Client: The target is ribonuclease P protein component 1 from Sulfolobaceae: MRKNNFSFYDLIGGHLKIIAYSDHSLVGREGTIIYESERTIVIKDKRTFFTIIKANGIYEIDFKGQHITISGEALGGKPVKRLR

My starting minibinder, 88 residues long, is: QKINFSSIEAQEELRKIRDSLRKLLIDYRSGKSPKLSLEEFRERIKEFGEEMRKLSGDEFIFGVKSDDEASIVRVFSLILSYVERIVS

Predicted complex (target, then binder):
């Protein structure tokens, strides 16, 4: 049962770590979420930006004091429509 | 990072989970068992989230919004890949 709902607009400002991904070379990458679209998330680590396709991975996300491990398929849809 | 699965007890449970996931995927790929329905994969993904929450106390959400085979199997394969990485 899901207990923690993220804010109803977006995950921007949260910290994301890739713990499984279709491109295995990206596993372990992490950064601050700076942009989210329907299908993608962009994370920033120092001066480096990584665009991930949500559906292609599993992520640890820390956001507003909450910690969750989530499949990108569960994050699908635009931020506004996803949140209650 | 926050989650530590290194205890002997956690590793024993993770190995059981891994073996269960491997078997389901092997049976699917081989076709030797009656063909598993996609609903069985979806249910196993949900069960895995509950297992991990019980094991760690942290929140795990593994869902699949699509009804198509590729999406369901992809999430399942990612879950197995994750478990393979954390089992010592």
């Amino acid at each position: 049962m899901r207990k923690n709902n993220f804010s109803f607009y977006d995950l921007i400002g949260g910290h994301l770590k890739i713990i499984a991904y279709s491109d295995h070379s990206l596993v372990g990458r992490e950064g601050t979420i700076i942009y989210e679209s329907e299908r993608t998330i962009v994370i920033k680590d120092k001066r480096t930006f990584f665009t991930i396709i949500k559906a292609n991975g599993i992520y640890e996300i820390d956001f507003k004091g909450q910690h969750i491990t989530i499949s990108g398929e569960a994050l699908g849809g635009k931020p506004v429509k996803r949140l209650r | 990072q926050k989650i530590n699965f290194s205890s002997i007890e956690a590793q024993e449970e993770l190995r059981k989970i891994r073996d269960s996931l491997r078997k389901l995927l092997i049976d699917y790929r081989s076709g030797k068992s009656p063909k598993l329905s996609l609903e069985e994969f979806r249910e196993r993904i949900k069960e895995f989230g509950e297992e991990m929450r019980k094991l760690s106390g942290d929140e795990f959400i593994f869902g699949v919004k699509s009804d198509d085979e590729a999406s369901i199997v992809r999430v399942f394969s990612l879950i197995l890949s994750y478990v393979e990485r954390i089992v010592s």

Where do they meet?

Consultant: A binder loop pairs backbone to backbone with the target strand running from I68 to S71. Binder helix 3 covers a neighboring patch that includes target I19, A20, Y21 and I58, while binder R74 forms a salt bridge with target E73. All structures and binding outcomes here are computed, not measured. Each round's replacements are made in the binder and compared with the incumbent, the best design so far.

Client: If we introduce I61L/F62Y, should we expect an improvement?

Consultant: No, expect a decline. In the loop, L61 keeps isoleucine's contacts, but Y62 retains only target I58, losing T69, I70 and S71. The added hydroxyl may suit this spot poorly, though the two replacements aren't separated.

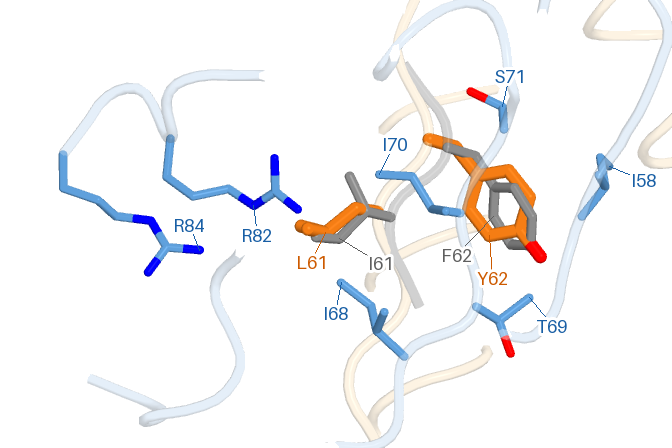
I61L/F62Y near target I58 and I68 to S71, with old side chains gray, new ones orange and target residues blue. These views use one predicted model apiece and draw its polar contacts as dashes; some don't hold up in repeat predictions, and the text doesn't count them.

Client: Judge Q1R/I79A: does binding drop?

Consultant: Yes, it is predicted to drop. The terminal arginine only grazes target G65 and H67, and position 79 in helix 3 brushes target I58 either way. Binder F62 loses target T69. Perhaps alanine gives the helix less hydrophobic support.

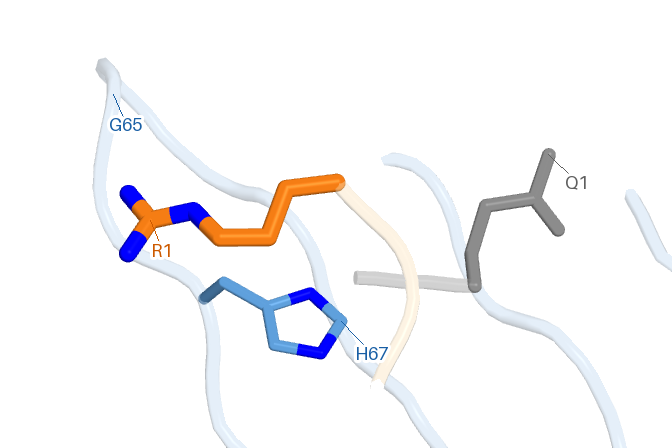
Q1R near target G65 and H67, with the old binder laid onto the new pose.

Client: Before I order E59S/R74P, does it hurt binding?

Consultant: Yes, predicted binding suffers badly, and no reliable complex emerges. Binder E59 had rested on target I68 and paired with T69's backbone. R74 had bonded to target A55's backbone and E73. Proline cannot make that salt bridge and disrupts helices, so it is the likelier culprit.

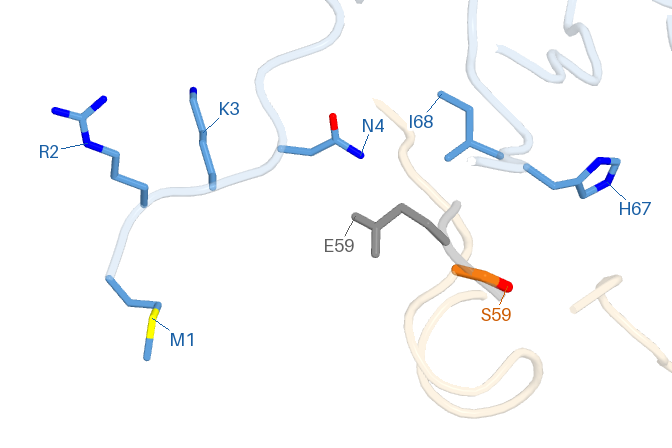
E59S near target M1 to N4, H67 and I68.

Client: Where does E59W/I61W/G63R/S66Y land relative to the incumbent?

Consultant: Far below it in the predictions, with no trustworthy placement. Binder positions 59, 61 and 63 had supplied the hydrogen bonds to target T69 and S71, while S66 skimmed target E73. Four larger side chains may overcrowd the loop.

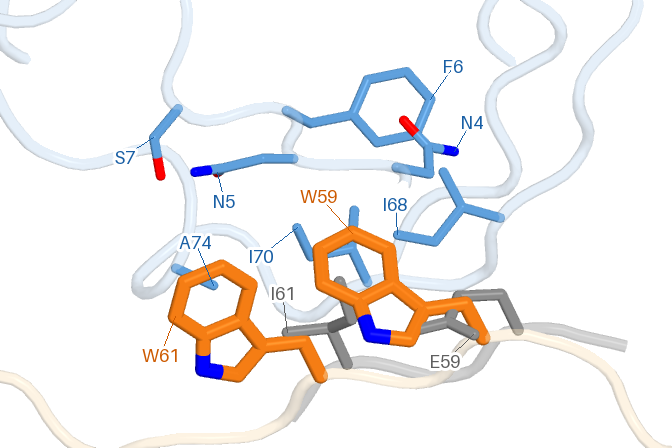
I61W and E59W near target N4 to S7, I68, I70 and A74.

Client: Is E59P/F60W likely to hurt the interaction?

Consultant: No, it should help, and it becomes the incumbent. P59 keeps the contact with target I68 and the backbone bond to T69, and W60 lies against T69 as phenylalanine did. Binder F62 loses target T69 and binder K65 loses its bond to target G76, so contacts don't explain the gain. Proline might stiffen the loop in a shape ready to pair.

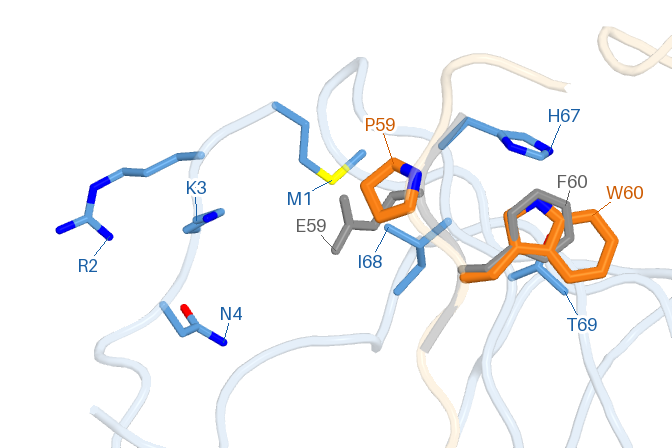
E59P/F60W near target M1 to N4 and H67 to T69.

Client: Should we expect L21I/K23E/W60T/V87L to improve on that?

Consultant: No, expect no meaningful change, so the incumbent stays. Positions 21, 23 and 87 have no lasting target contact, and T60 still meets target T69. Binder V64 and S66 pick up target E73, while F62 loses target S71. Position 60 apparently doesn't need a ring.

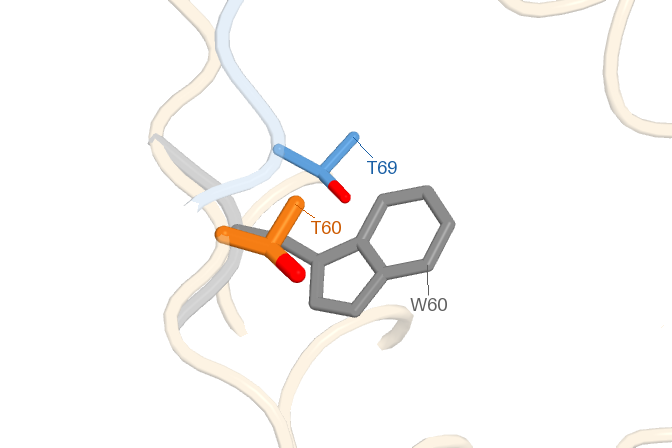
W60T beside target T69.

Client: Does binding drop with F62Y/I79K?

Consultant: Yes, sharply in the prediction, which finds no dependable pose. Binder F62 had contacted target I58 and S71, and I79 lay at the edge of that same I58. Adding a hydroxyl and a charge beside this hydrophobic residue is plausibly costly.

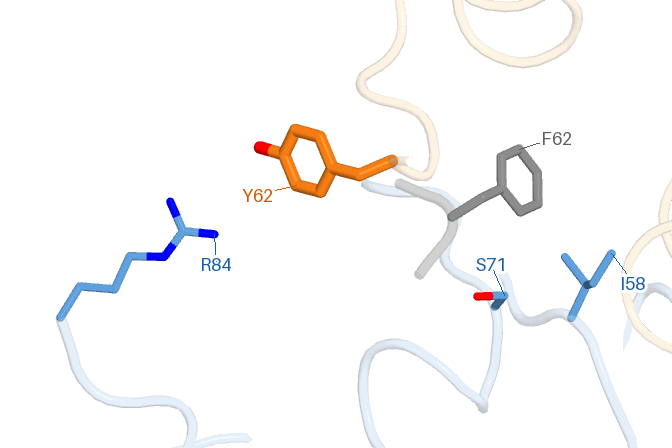
F62Y, laid onto the earlier design's pose, near target I58, S71 and R84.

Client: Before K65R/R74F goes on the order sheet, does it hurt?

Consultant: Yes, modelled binding suffers severely, leaving the docking uncertain. Binder K65 only grazed target E73, and arginine preserves its charge. Phenylalanine at 74 cannot form the salt bridge to E73. Like R74P, this suggests the positive charge matters, though neither replacement appears alone.

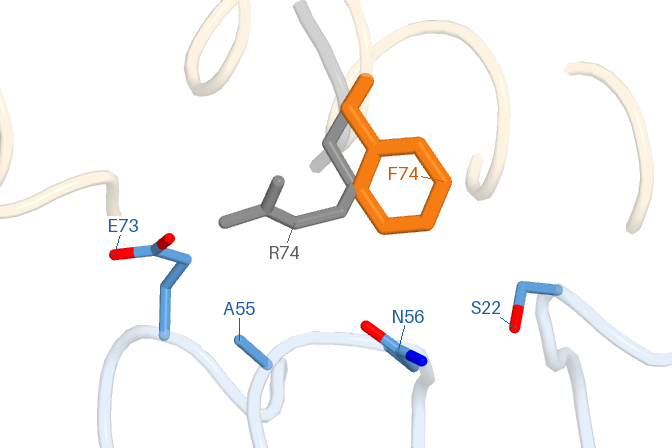
R74F near target S22, A55, N56 and E73.

Client: Where does S71E/I79G land?

Consultant: Below the incumbent, as predicted binding goes. Binder S71, in helix 3, had hydrogen-bonded to target E73, and glutamate now puts two negative charges together. Binder R74 trades its salt bridge for a bond to target N56, and L78 loses target A20, although V64 and K65 gain contacts. Repulsion is a reasonable suspect, but glycine may also loosen the helix.

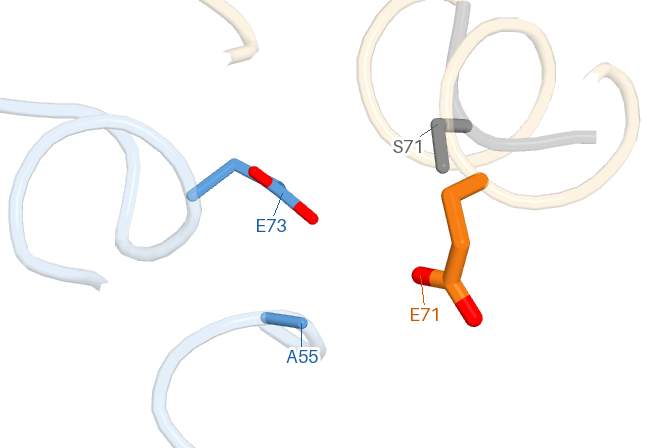
S71E near target A55 and E73.

Client: Is P59W/I61D likely to hurt?

Consultant: Yes, it likely does. W59 adds contacts with target K3 and N4, and both positions keep their backbone bonds. However, D61 sets a carboxylate against hydrophobic target I70, and proline's rigidity is gone. Either could outweigh the added contacts.

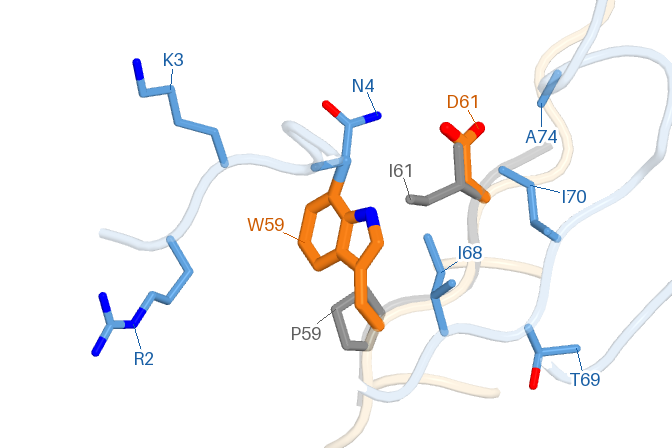
P59W/I61D near target R2 to N4, I68 to I70 and A74.

Client: If we introduce Q1G/P59Y, should the binder improve?

Consultant: No, expect a decline. Position 1 skims target H67 either way. Y59 keeps the backbone bond to target T69 but leaves I68 for N4 and F6. Reaching toward the target's N-terminus seems a poor exchange for proline's fit.

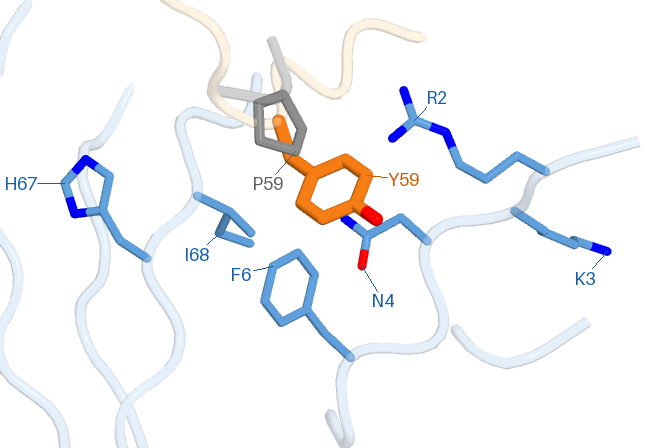
P59Y near target R2 to N4, F6, H67 and I68.

Client: Judge W60V: does binding drop?

Consultant: No, predicted binding climbs, making this the incumbent, and the credit belongs to one replacement. Valine still meets target T69. Binder K65 and S66 gain backbone hydrogen bonds with target E73, and K65 reaches target G76, while F62 loses target S71. Valine favors an extended backbone, which may help the loop settle along the strand.

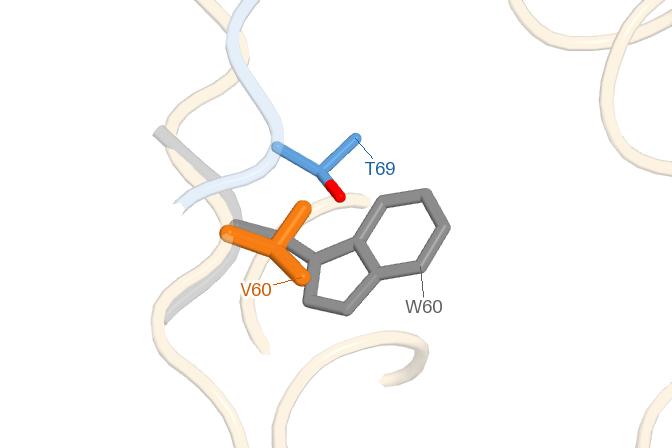
W60V beside target T69.

Client: Before I order I3E/S71A, does it hurt binding?

Consultant: No, it is expected to help, and it takes over as incumbent. Position 3 has no persistent target contact, position 71 only brushes target E73 before and after, and binder K65 loses a backbone bond to E73. The contacts leave the gain unexplained, though alanine favors helices and puts no charge beside that glutamate.

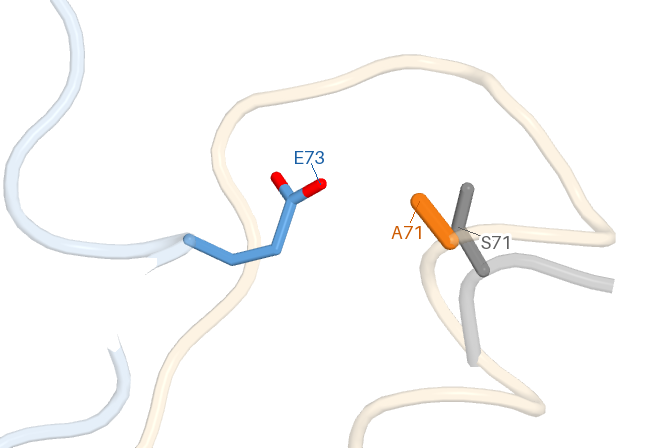
S71A beside target E73.

Client: Where does R53H/V64G/K65L/Y82Q land relative to the incumbent?

Consultant: Far below, with no credible complex predicted. Binder R53 made no regular target contact, but V64 rested on target E73, K65 bonded to the backbone of target E73 and A74, and Y82 covered target I19. Glycine may slacken the loop while glutamine weakens the hydrophobic cover, but the blame can't be divided.

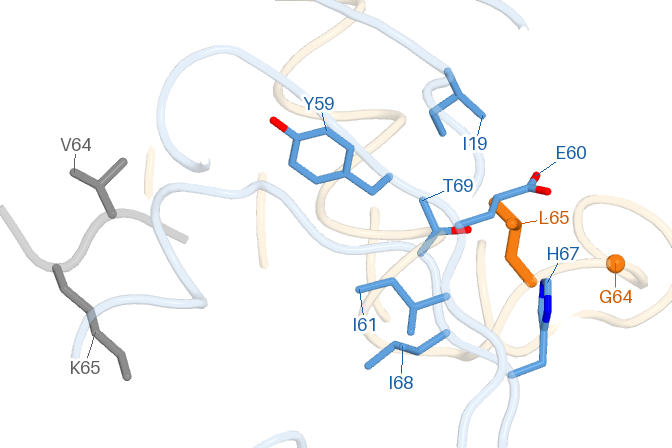
K65L and V64G, laid onto the earlier design's pose, with target I19, Y59 to I61 and H67 to T69.

Client: Is V64P likely to hurt the interaction?

Consultant: Yes, it likely hurts a great deal. Proline still touches target E73, but binder G63 loses its bond to target S71, and S66 loses its bond to E73. Binder F62 bonds to that serine instead. Proline restricts backbone angles, so it probably distorts this stretch of the loop.

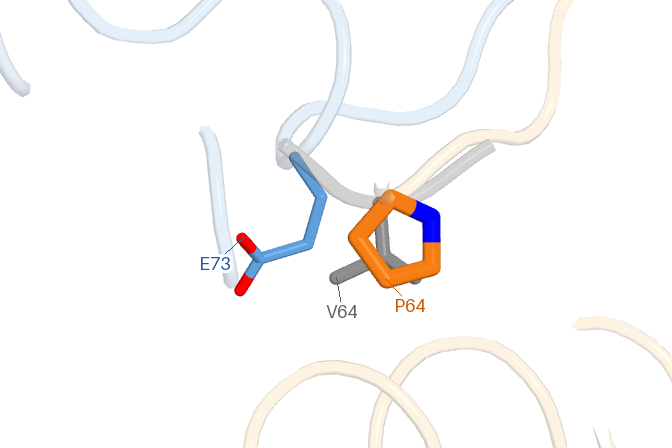
V64P beside target E73.

Client: Should we expect a gain from K2N/R53A/V60I/I72V?

Consultant: No, expect much the same, and the incumbent stays. I60 meets target T69 as valine did, and positions 53 and 72 stay off the interface. Position 2 loses faint contacts with target E60 and H67. Binder R85 gains a bond to target I19's backbone, while I79 loses target I58.

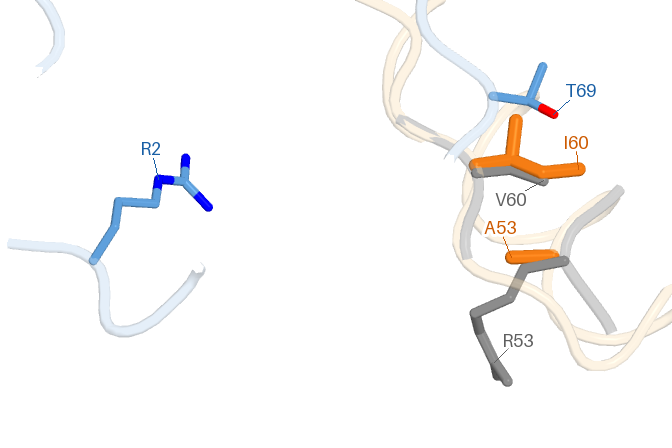
V60I and R53A with target R2 and T69.

Client: Judge I45L/I61L/K65A/Y82W: does binding drop?

Consultant: No, it climbs in the prediction, and this becomes the incumbent. W82 spans target I19 and T69, where tyrosine reached only I19, and binder V75 gains target S71. L61 keeps its backbone bonds and target I70 but gives up F6 and I68. A65 keeps its backbone bond to target E73 but releases A74. Position 45, in helix 2, stays off the target, and binder V60, S66 and I79 each lose a contact. The broader ring may drive the gain, though it isn't isolated.

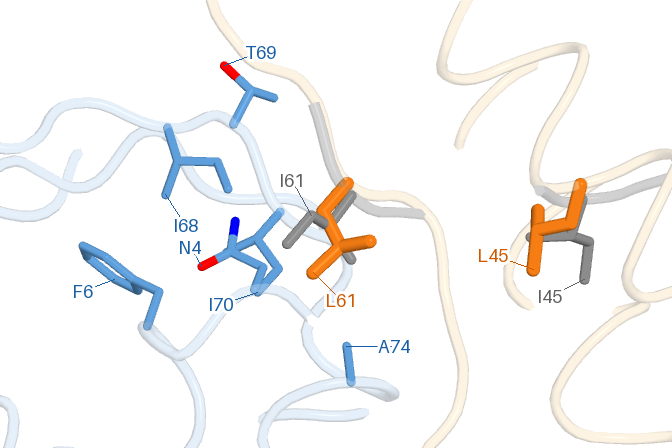
I61L and I45L with target N4, F6, I68 to I70 and A74.

Client: Before I order F62W/L78I, does it hurt?

Consultant: Yes, predicted binding suffers heavily, with no convincing pose. Binder F62 had leaned on target I58, and L78 had nestled among target A20, Y21, N56, G57 and I58. Tryptophan is bulkier, and isoleucine branches closer to the backbone, so either could spoil the fit around I58.

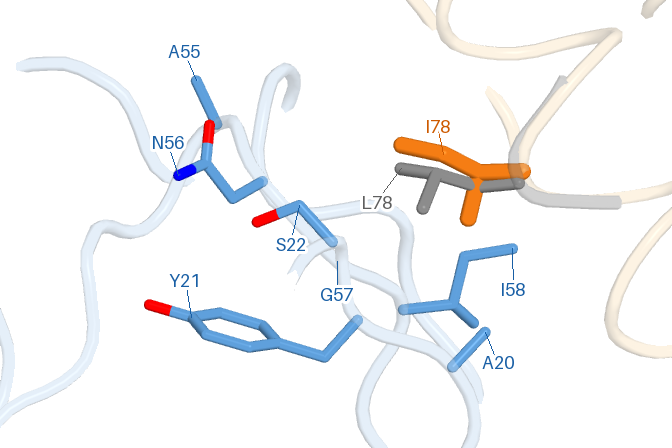
L78I near target A20 to S22 and A55 to I58.

Client: Which design comes out best overall?

Consultant: The one carrying I3E/I45L/E59P/F60V/I61L/K65A/S71A/Y82W. It is predicted to bind far better than the start, with a confidently modelled interface: QKENFSSIEAQEELRKIRDSLRKLLIDYRSGKSPKLSLEEFRERLKEFGEEMRKLSGDPVLFGVASDDEAAIVRVFSLILSWVERIVS

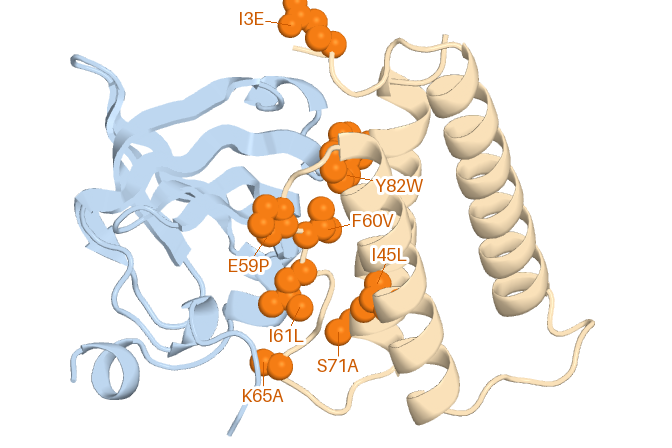
The final complex, with the target pale blue, the binder pale orange and side chains that differ from the start as orange spheres.

Client: So what does this target want from a binder?

Consultant: The predictions favor a loop whose backbone bonds to target T69, S71, E73 and A74, through binder positions 59, 61, 63 and 65. They prefer proline at 59, a compact branched residue at 60, isoleucine or leucine at 61, phenylalanine at 62 and valine at 64, with glycine retained at 63.

On helix 3, they favor L78 in the patch around target I58, hydrophobic V75 and I79, and a broad aromatic at 82 over target I19. Beside target E73, they favor arginine at 74 and a small, uncharged residue at 71.

They argue against proline at 64, negative charge near target E73 or I70, losing R74, large aromatics at 59, and changing the shape of 62 or 78. Only W60V and V64P appear alone, so the other preferences are less certain.